# Editing a nanobody against a PNKP phosphatase domain-containing protein

The target is a polynucleotide kinase PNKP phosphatase domain-containing protein.

Target sequence: MVVIFDLDGTLANIEHRRHLVTNGNHNWDKFYEECVNDTPNVPVMMIYKILQKQNDTTMAILSGRSEVVRKQTEDWLDTNFIKYDILKMRPENDYTPDEELKRKWMIEISNREMIFCVFDDRQKVVDMWRQEGLCCFQVAKVDF

Starting nanobody, numbered sequentially along the chain: EVQLVESGGGLVQAGGSLRLSCVASGITYELYYMAWYRQPPGNERDWVATIKDDDTRYADSVKGRFTVSRDNAKNTLYLQMNSLEPEDTATYYCWDYFSAIWGQGTLVTVSS

Here is the predicted structure of the unmutated complex.
């Protein structure tokens, strides 16, 4: 079976770096570089690891995060001991909305009947997953 | 209630060494999965090191200079900091993966 996880706001807490690109700030280079300093969303990460231990389970991470920080993202996953089978990230200069991009990746990575469930946080993306007939767990915002 | 208390910070000359401690109290589990973070004055919090059981990971900026370890008999996490540089000046925090709590921090100042 295939299990799909979003990254930003799902496995990773991003509130510490949000200010770099809000309130008239546009420091996107630093915003992306700071991803190595995210804390993991511990409850979501524990569920990820429990599901990963099941027989014949493929762990897929589908992120709207830019490919320009693929190395930093892979380092962060290794730092937090999060192993994966598939990591899809947004191609540089691809402005496709997240829900359309993730629908495309869903088709590329698996037959839909093999997808067990999805974890995601953004409402538009959650709505897309559910419209595709998938069980989607919408992760609560984790900046407490 | 779980509490983390950092200590061992202070003023040190560049090239010097410090050992930080993080003591956990109110826990019902072993300190298995822990991290150190630091916040330079006026800057964002940076990840420094993680320990999971015997496995360790280090930020590139501290590799070869810093060593994370723990003593479960004392519920204590350590950070040995060698060859300190002015860029290491920060408040250092420990973080527990299971409780997702922070300590209150200990200030390290490295002077030229």
């Amino acid at each position: 079976m295939v299990v799909i996880f979003d990254l930003d706001g799902t496995l990773a807490n991003i509130e510490h770096r949000r200010h770099l690109v809000t309130n008239g700030n546009h420091n996107w280079d630093k915003f992306y570089e700071e991803c190595v300093n995210d804390t993991p969303n511990v409850p979501v990460m524990m569920i990820y690891k429990i599901l990963q231990k099941q027989n014949d389970t493929t762990m897929a991470i589908l992120s709207g995060r830019s490919e320009v920080v693929r190395k930093q993202t892979e380092d962060w996953l290794d730092t937090n001991f999060i192993k994966y089978d598939i990591l899809k990230m947004r191609p540089e200069n691809d402005y496709t909305p997240d829900e359309e991009l993730k629908r495309k990746w869903m088709i590329e990575i698996s037959n839909r009947e093999m997808i067990f469930c999805v974890f995601d946080d953004r409402q538009k993306v959650v709505d897309m997953w559910r419209q595709e007939g998938l069980c989607c767990f919408q992760v609560a915002k984790v900046d407490f | 209630e779980v509490q983390l208390v950092e200590s061992g910070g202070g003023l040190v000359q560049a090239g010097g060494s410090l050992r930080l401690s993080c003591v956990a109290s109110g826990i019902t589990y072993e300190l298995y999965y822990m991290a150190w973070y630091r916040q330079p004055p006026g800057n964002e919090r940076d990840w420094v090191a993680t320990i999971k059981d015997d496995d360790t990971r280090y930020a590139d900026s501290v590799k070869g200079r810093f060593t994370v370890s723990r003593d479960n008999a004392k519920n204590t996490l350590y950070l040995q900091m060698n060859s300190l540089e002015p860029e290491d000046t920060a408040t250092y925090y420990c973080w527990d993966y299971f409780s997702a709590i922070w300590g209150q921090g200990t200030l390290v100042t490295v002077s030229s």

All structures and binding effects here are computed predictions, untested by experiment.

## Step 1: K52R

K52R was predicted to be harmless, with no real gain. In the binder's CDR2, Lys52 lay against target Phe81 and near the like-charged Lys49. Arginine kept both the packing and the potential repulsion. The starting design remained the parent sequence.

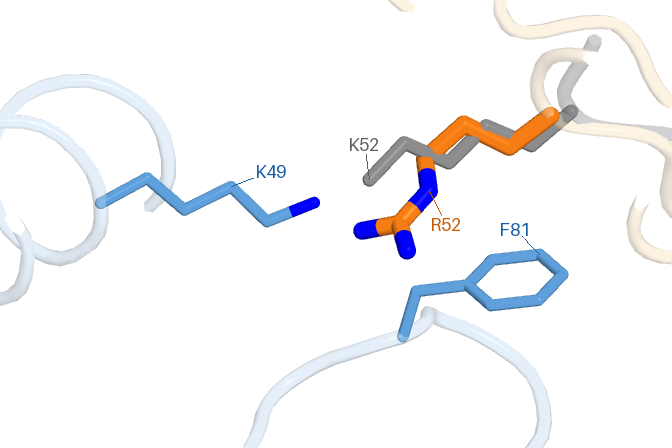
K52R beside target Lys49 and Phe81, with the old side chain gray, the new one orange and target residues blue. These views use one predicted model apiece and draw its polar contacts as dashes; a bond that most other predictions lack is treated as absent in the text.

## Step 2: Y33F/Y97K/F98I

The predicted effect of Y33F/Y97K/F98I was strongly negative, and the complex could not be modeled reliably. In the parent sequence, CDR1's Tyr33 touched target Met45 and Phe81 and hydrogen-bonded to the Asn80 backbone. In CDR3, Tyr97 rested on target Pro40 and hydrogen-bonded to Asn80, while Phe98 grazed Val42. Placing charged lysine against this largely nonpolar patch may have been costly.

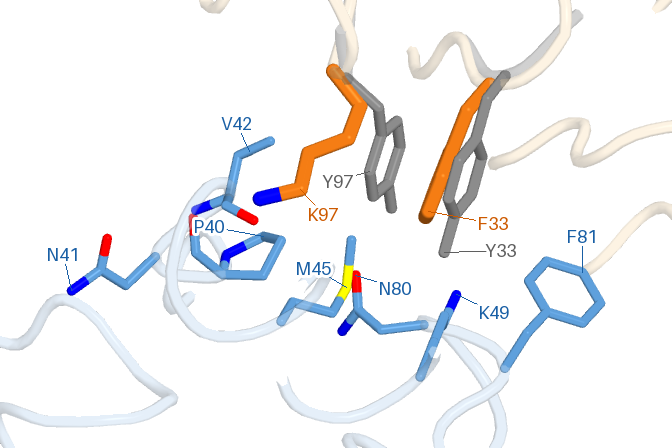
Y97K and Y33F overlaid on the parent's pose, near target Pro40, Met45, Asn80 and Phe81.

## Step 3: Y33F/K52E/Y97L

With Y33F/K52E/Y97L, predicted affinity decreased sharply, and no dependable binding arrangement emerged. Glutamate at binder position 52 might have complemented target Lys49, but the variant also lost both tyrosine hydroxyls and the ring at 97. Their separate effects could not be untangled.

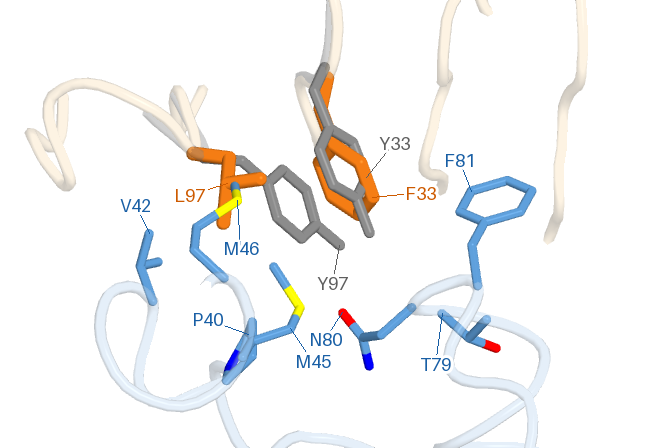
Y33F and Y97L overlaid on the parent's pose, near target Pro40, Met45, Asn80 and Phe81.

## Step 4: Y33W

Y33W was predicted to be helpful. Binder Trp33 gave up the hydrogen bond to target Asn80, kept Met45 and Phe81, and also reached Met46 and Lys49. Broader packing along this target helix probably outweighed the lost bond. The variant became the parent sequence.

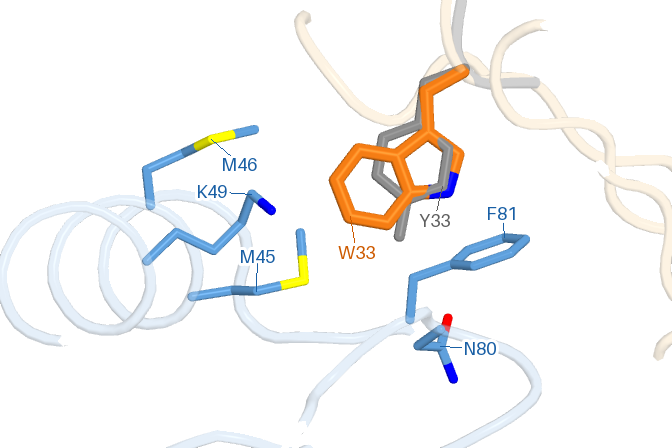
Y33W among target Met45, Met46, Lys49, Asn80 and Phe81.

## Step 5: Y97F

Y97F left predicted affinity essentially unchanged. Without its hydroxyl, the binder's ring lost the hydrogen bond to target Asn80 but added Val42, Met45 and Met46 to its Pro40 contact. Meanwhile, binder Trp33 slipped off target Met46, Glu44 stopped packing against target His19, and Lys52 moved away from target Lys49. Gains and losses may have canceled, and the edit was not kept.

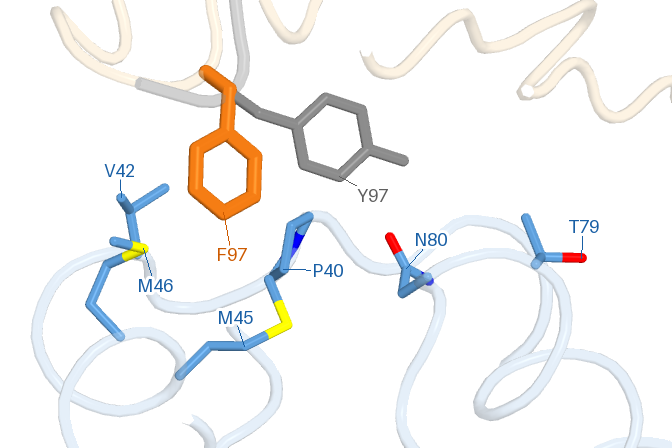
Y97F near target Pro40, Val42, Met45, Met46 and Asn80.

## Step 6: W33I/T50Y/Y97I

W33I/T50Y/Y97I was predicted to be very harmful, and its placement on the target was uncertain. Two of the binder's contacting rings became smaller, branched side chains, while CDR2's Thr50, which had only brushed target Thr79 and Phe81, became bulky. Lost packing or new crowding could have been responsible.

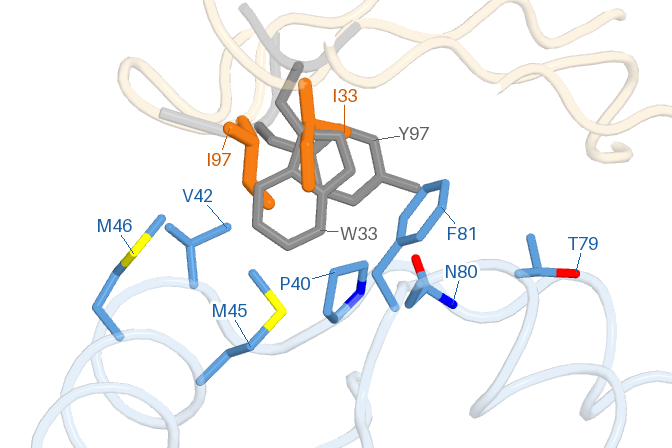
Y97I and W33I overlaid on the parent's pose, near target Pro40, Met45, Met46 and Phe81.

## Step 7: W95I/Y97F/F98Y

For W95I/Y97F/F98Y, the predicted effect was positive. Binder Trp95 had covered target Thr39, Pro40 and Val42, whereas isoleucine only skimmed Thr39. Phe97 lay on Thr39 and Pro40 without the Asn80 hydrogen bond. At binder position 98, packing against target Met46 faded to light contact with Val42 and Met46.

Binder Trp33 also shifted, gaining target Pro40 and leaving Met46, Lys49 and Phe81. Shrinking residue 95 may have let the neighboring rings settle differently, though no single edit could be credited. All three entered the parent sequence.

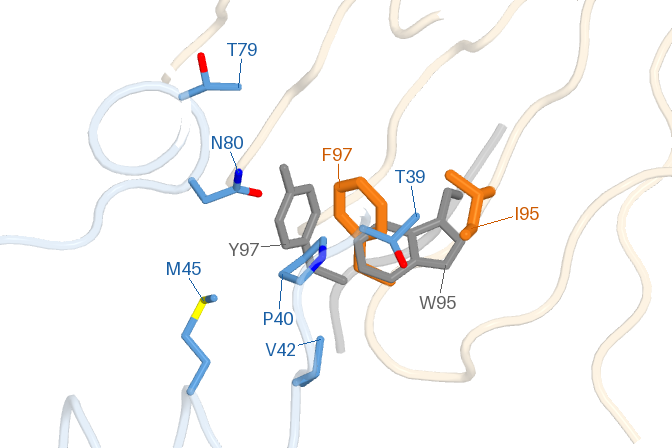
Y97F and W95I near target Thr39, Pro40, Val42 and Asn80.

## Step 8: E30D/W33F

Predicted affinity increased with E30D/W33F. Binder Trp33 had been touching target Pro40, Val42, Met45 and Asn80, and phenylalanine kept the first three while trading Asn80 for Phe81. The smaller, wholly nonpolar ring may have suited the rearranged interface. Neither acid at CDR1 position 30 made lasting target contact, though an indirect contribution was possible. Both edits were carried forward.

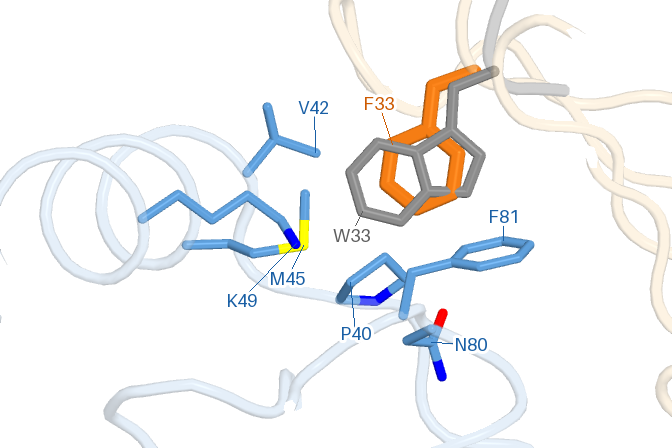
W33F among target Pro40, Val42, Met45, Asn80 and Phe81.

## Step 9: F33T/R57I/F97G

F33T/R57I/F97G had a strongly negative predicted effect and yielded no trustworthy complex. It removed both binder rings on target Pro40, along with CDR2's Arg57. That arginine had formed a salt bridge with target Asp78, hydrogen-bonded to its backbone and lain against Thr79 and Phe81. Isoleucine could supply neither polar interaction, so the variant probably lost several anchors at once.

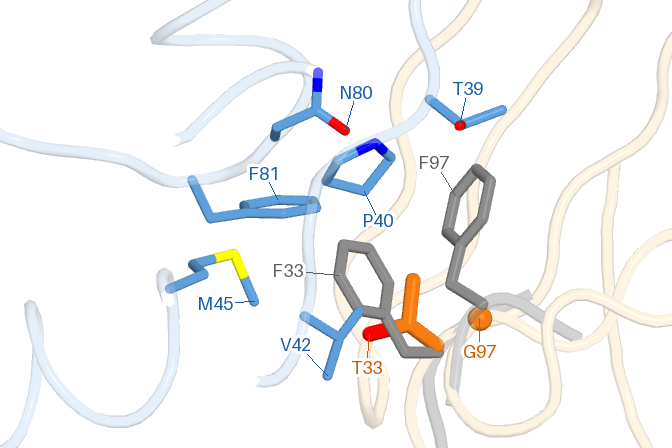
F33T and F97G overlaid on the parent's pose, near target Thr39, Pro40, Val42 and Met45.

## Step 10: D55Y/F97L

D55Y/F97L was predicted to be severely harmful. Yet binder Tyr55, in CDR2, touched target Phe81 as aspartate had, and Leu97 retained Thr39 and Pro40. Binder Tyr37 and Tyr98 even gained packing on target Thr39 and Met46, respectively. The contacts did not explain the drop, though losing an acid and a flat ring may have mattered.

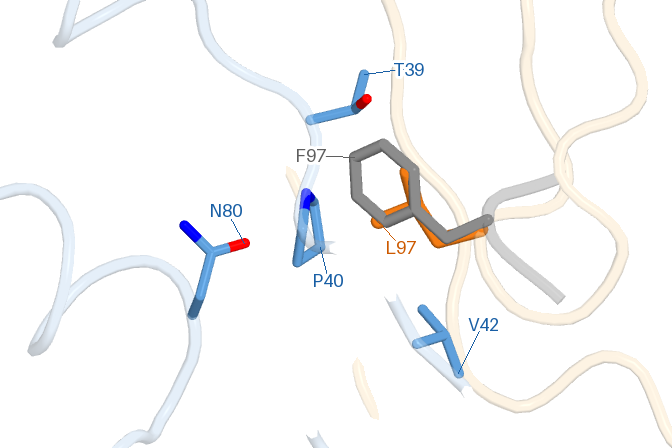
F97L near target Thr39, Pro40, Val42 and Asn80.

## Step 11: D55I

On its own, D55I decreased predicted affinity. Both binder side chains touched target Phe81, so a more hydrophobic neighbor for that ring brought no advantage. Aspartate's charge or its influence on loop shape may have been useful.

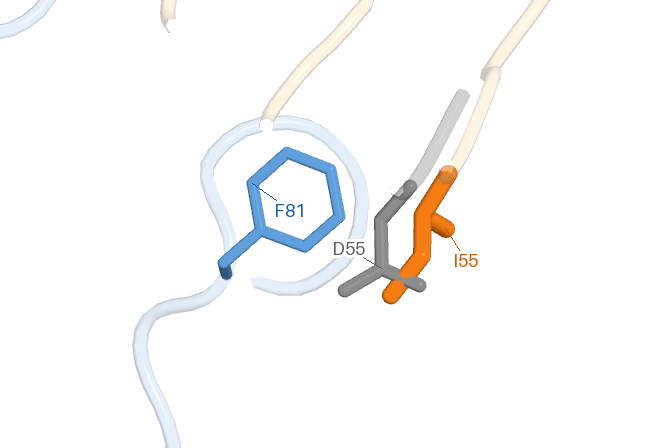
D55I beside target Phe81.

## Step 12: F33Y/K52R/F97V

Predicted affinity fell steeply with F33Y/K52R/F97V. Binder Tyr33 held target Met45 and Phe81 but lost Pro40 and Val42, and Val97 kept Pro40 but lost Thr39. Arg52 reproduced lysine's contacts, as in step 1. Thinner coverage around target Pro40 was therefore a plausible cause.

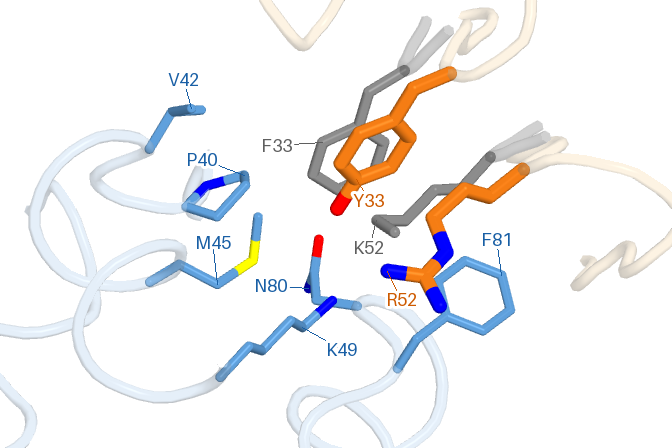
F33Y and K52R near target Pro40, Val42, Met45, Lys49 and Phe81.

## Step 13: T50R/D55K/Y98M

T50R/D55K/Y98M was predicted to be highly harmful, with no convincing fit to the target. Binder Tyr98 had made only glancing contacts. The other edits added positive charge to a loop already carrying Lys52 and Arg57, close to target Lys49, so repulsion or crowding may have contributed.

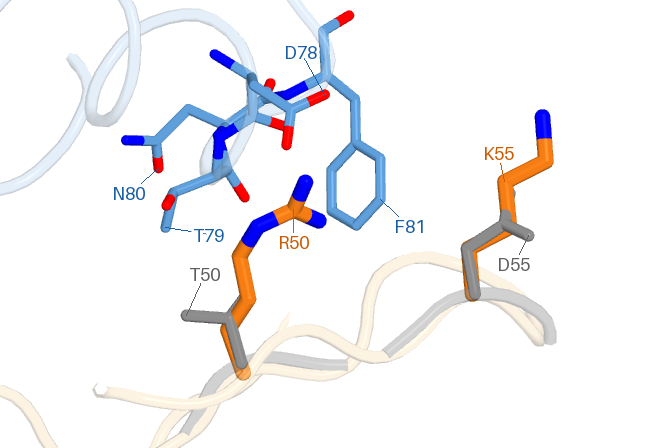
T50R and D55K overlaid on the parent's pose, near target Asp78, Thr79, Asn80 and Phe81.

## Step 14: F33Y/D55T/I95V

The predicted effect of F33Y/D55T/I95V was negative. This time binder Tyr33 preserved phenylalanine's packing and added a hydrogen bond to target Asn80. Thr55 still touched target Phe81, while Val95 lost isoleucine's faint Thr39 contact. These changes offered no clear explanation, although the acid at 55 was again missing.

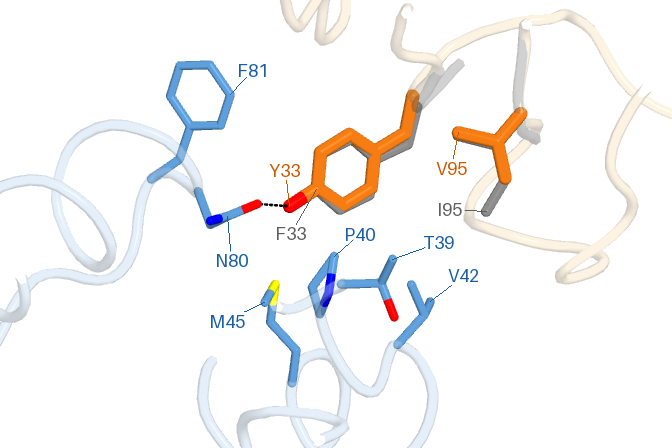
F33Y and I95V near target Thr39, Pro40, Met45, Asn80 and Phe81.

## Step 15: D55E/I95V

D55E/I95V was predicted to be harmless but offered no improvement, so the parent sequence stayed. Binder Glu55 preserved both the negative charge and the contact with target Phe81, and Val95 again had no stable contact. This suggested that step 14's decline involved F33Y or D55T more than I95V.

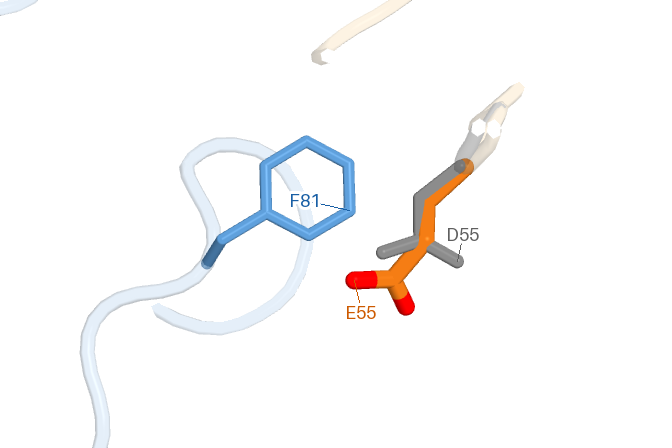
D55E beside target Phe81.

## Step 16: F33Y/T50Y/K52I

F33Y/T50Y/K52I brought a large decrease in predicted affinity and left the binding geometry unresolved. Isoleucine removed the binder's charge near target Lys49, but all three edits altered residues bordering target Phe81. As in step 6, tyrosine at 50 may have been too bulky.

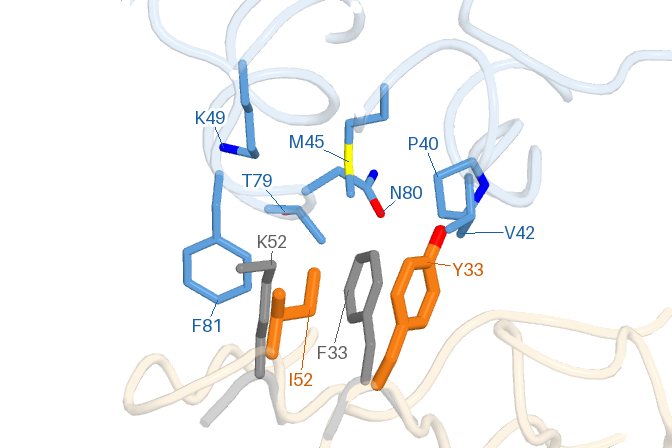
F33Y and K52I overlaid on the parent's pose, near target Met45, Lys49, Asn80 and Phe81.

## The resulting design

The best design was the step 8 variant, carrying E30D/Y33F/W95I/Y97F/F98Y. Its predicted binding was far better than the starting design's, although its interface was modeled with only moderate confidence.

Final sequence: EVQLVESGGGLVQAGGSLRLSCVASGITYDLYFMAWYRQPPGNERDWVATIKDDDTRYADSVKGRFTVSRDNAKNTLYLQMNSLEPEDTATYYCIDFYSAIWGQGTLVTVSS

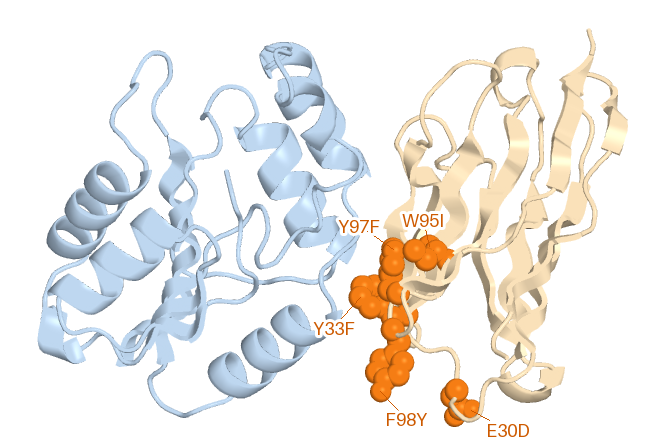
The final complex, with the target pale blue, the binder pale orange and side chains that differ from the start as orange spheres.

## What this target wants

The predictions favored aromatic rings at binder positions 33 and 97: Phe33 across target Pro40, Val42, Met45 and Phe81, and Phe97 on Thr39 and Pro40. Hydrogen bonds from these positions to Asn80 were dispensable, and a smaller aliphatic residue served at 95.

Around that core, binder Arg57 paired with target Asp78, and Lys52 and Asp55 flanked Phe81. Position 52 tolerated lysine or arginine, while 55 did best with an acid. In the framework, Asp46 and the Trp47 backbone hydrogen-bonded to target Asn37, Tyr37 packed against that same residue, and Trp102 touched Thr39. These framework residues were never varied.

The predictions argued against removing the acid at 55, using nonaromatic residues at 33 or 97, and adding bulk at 50. Only the first was supported by a single edit, so the others are more tentative.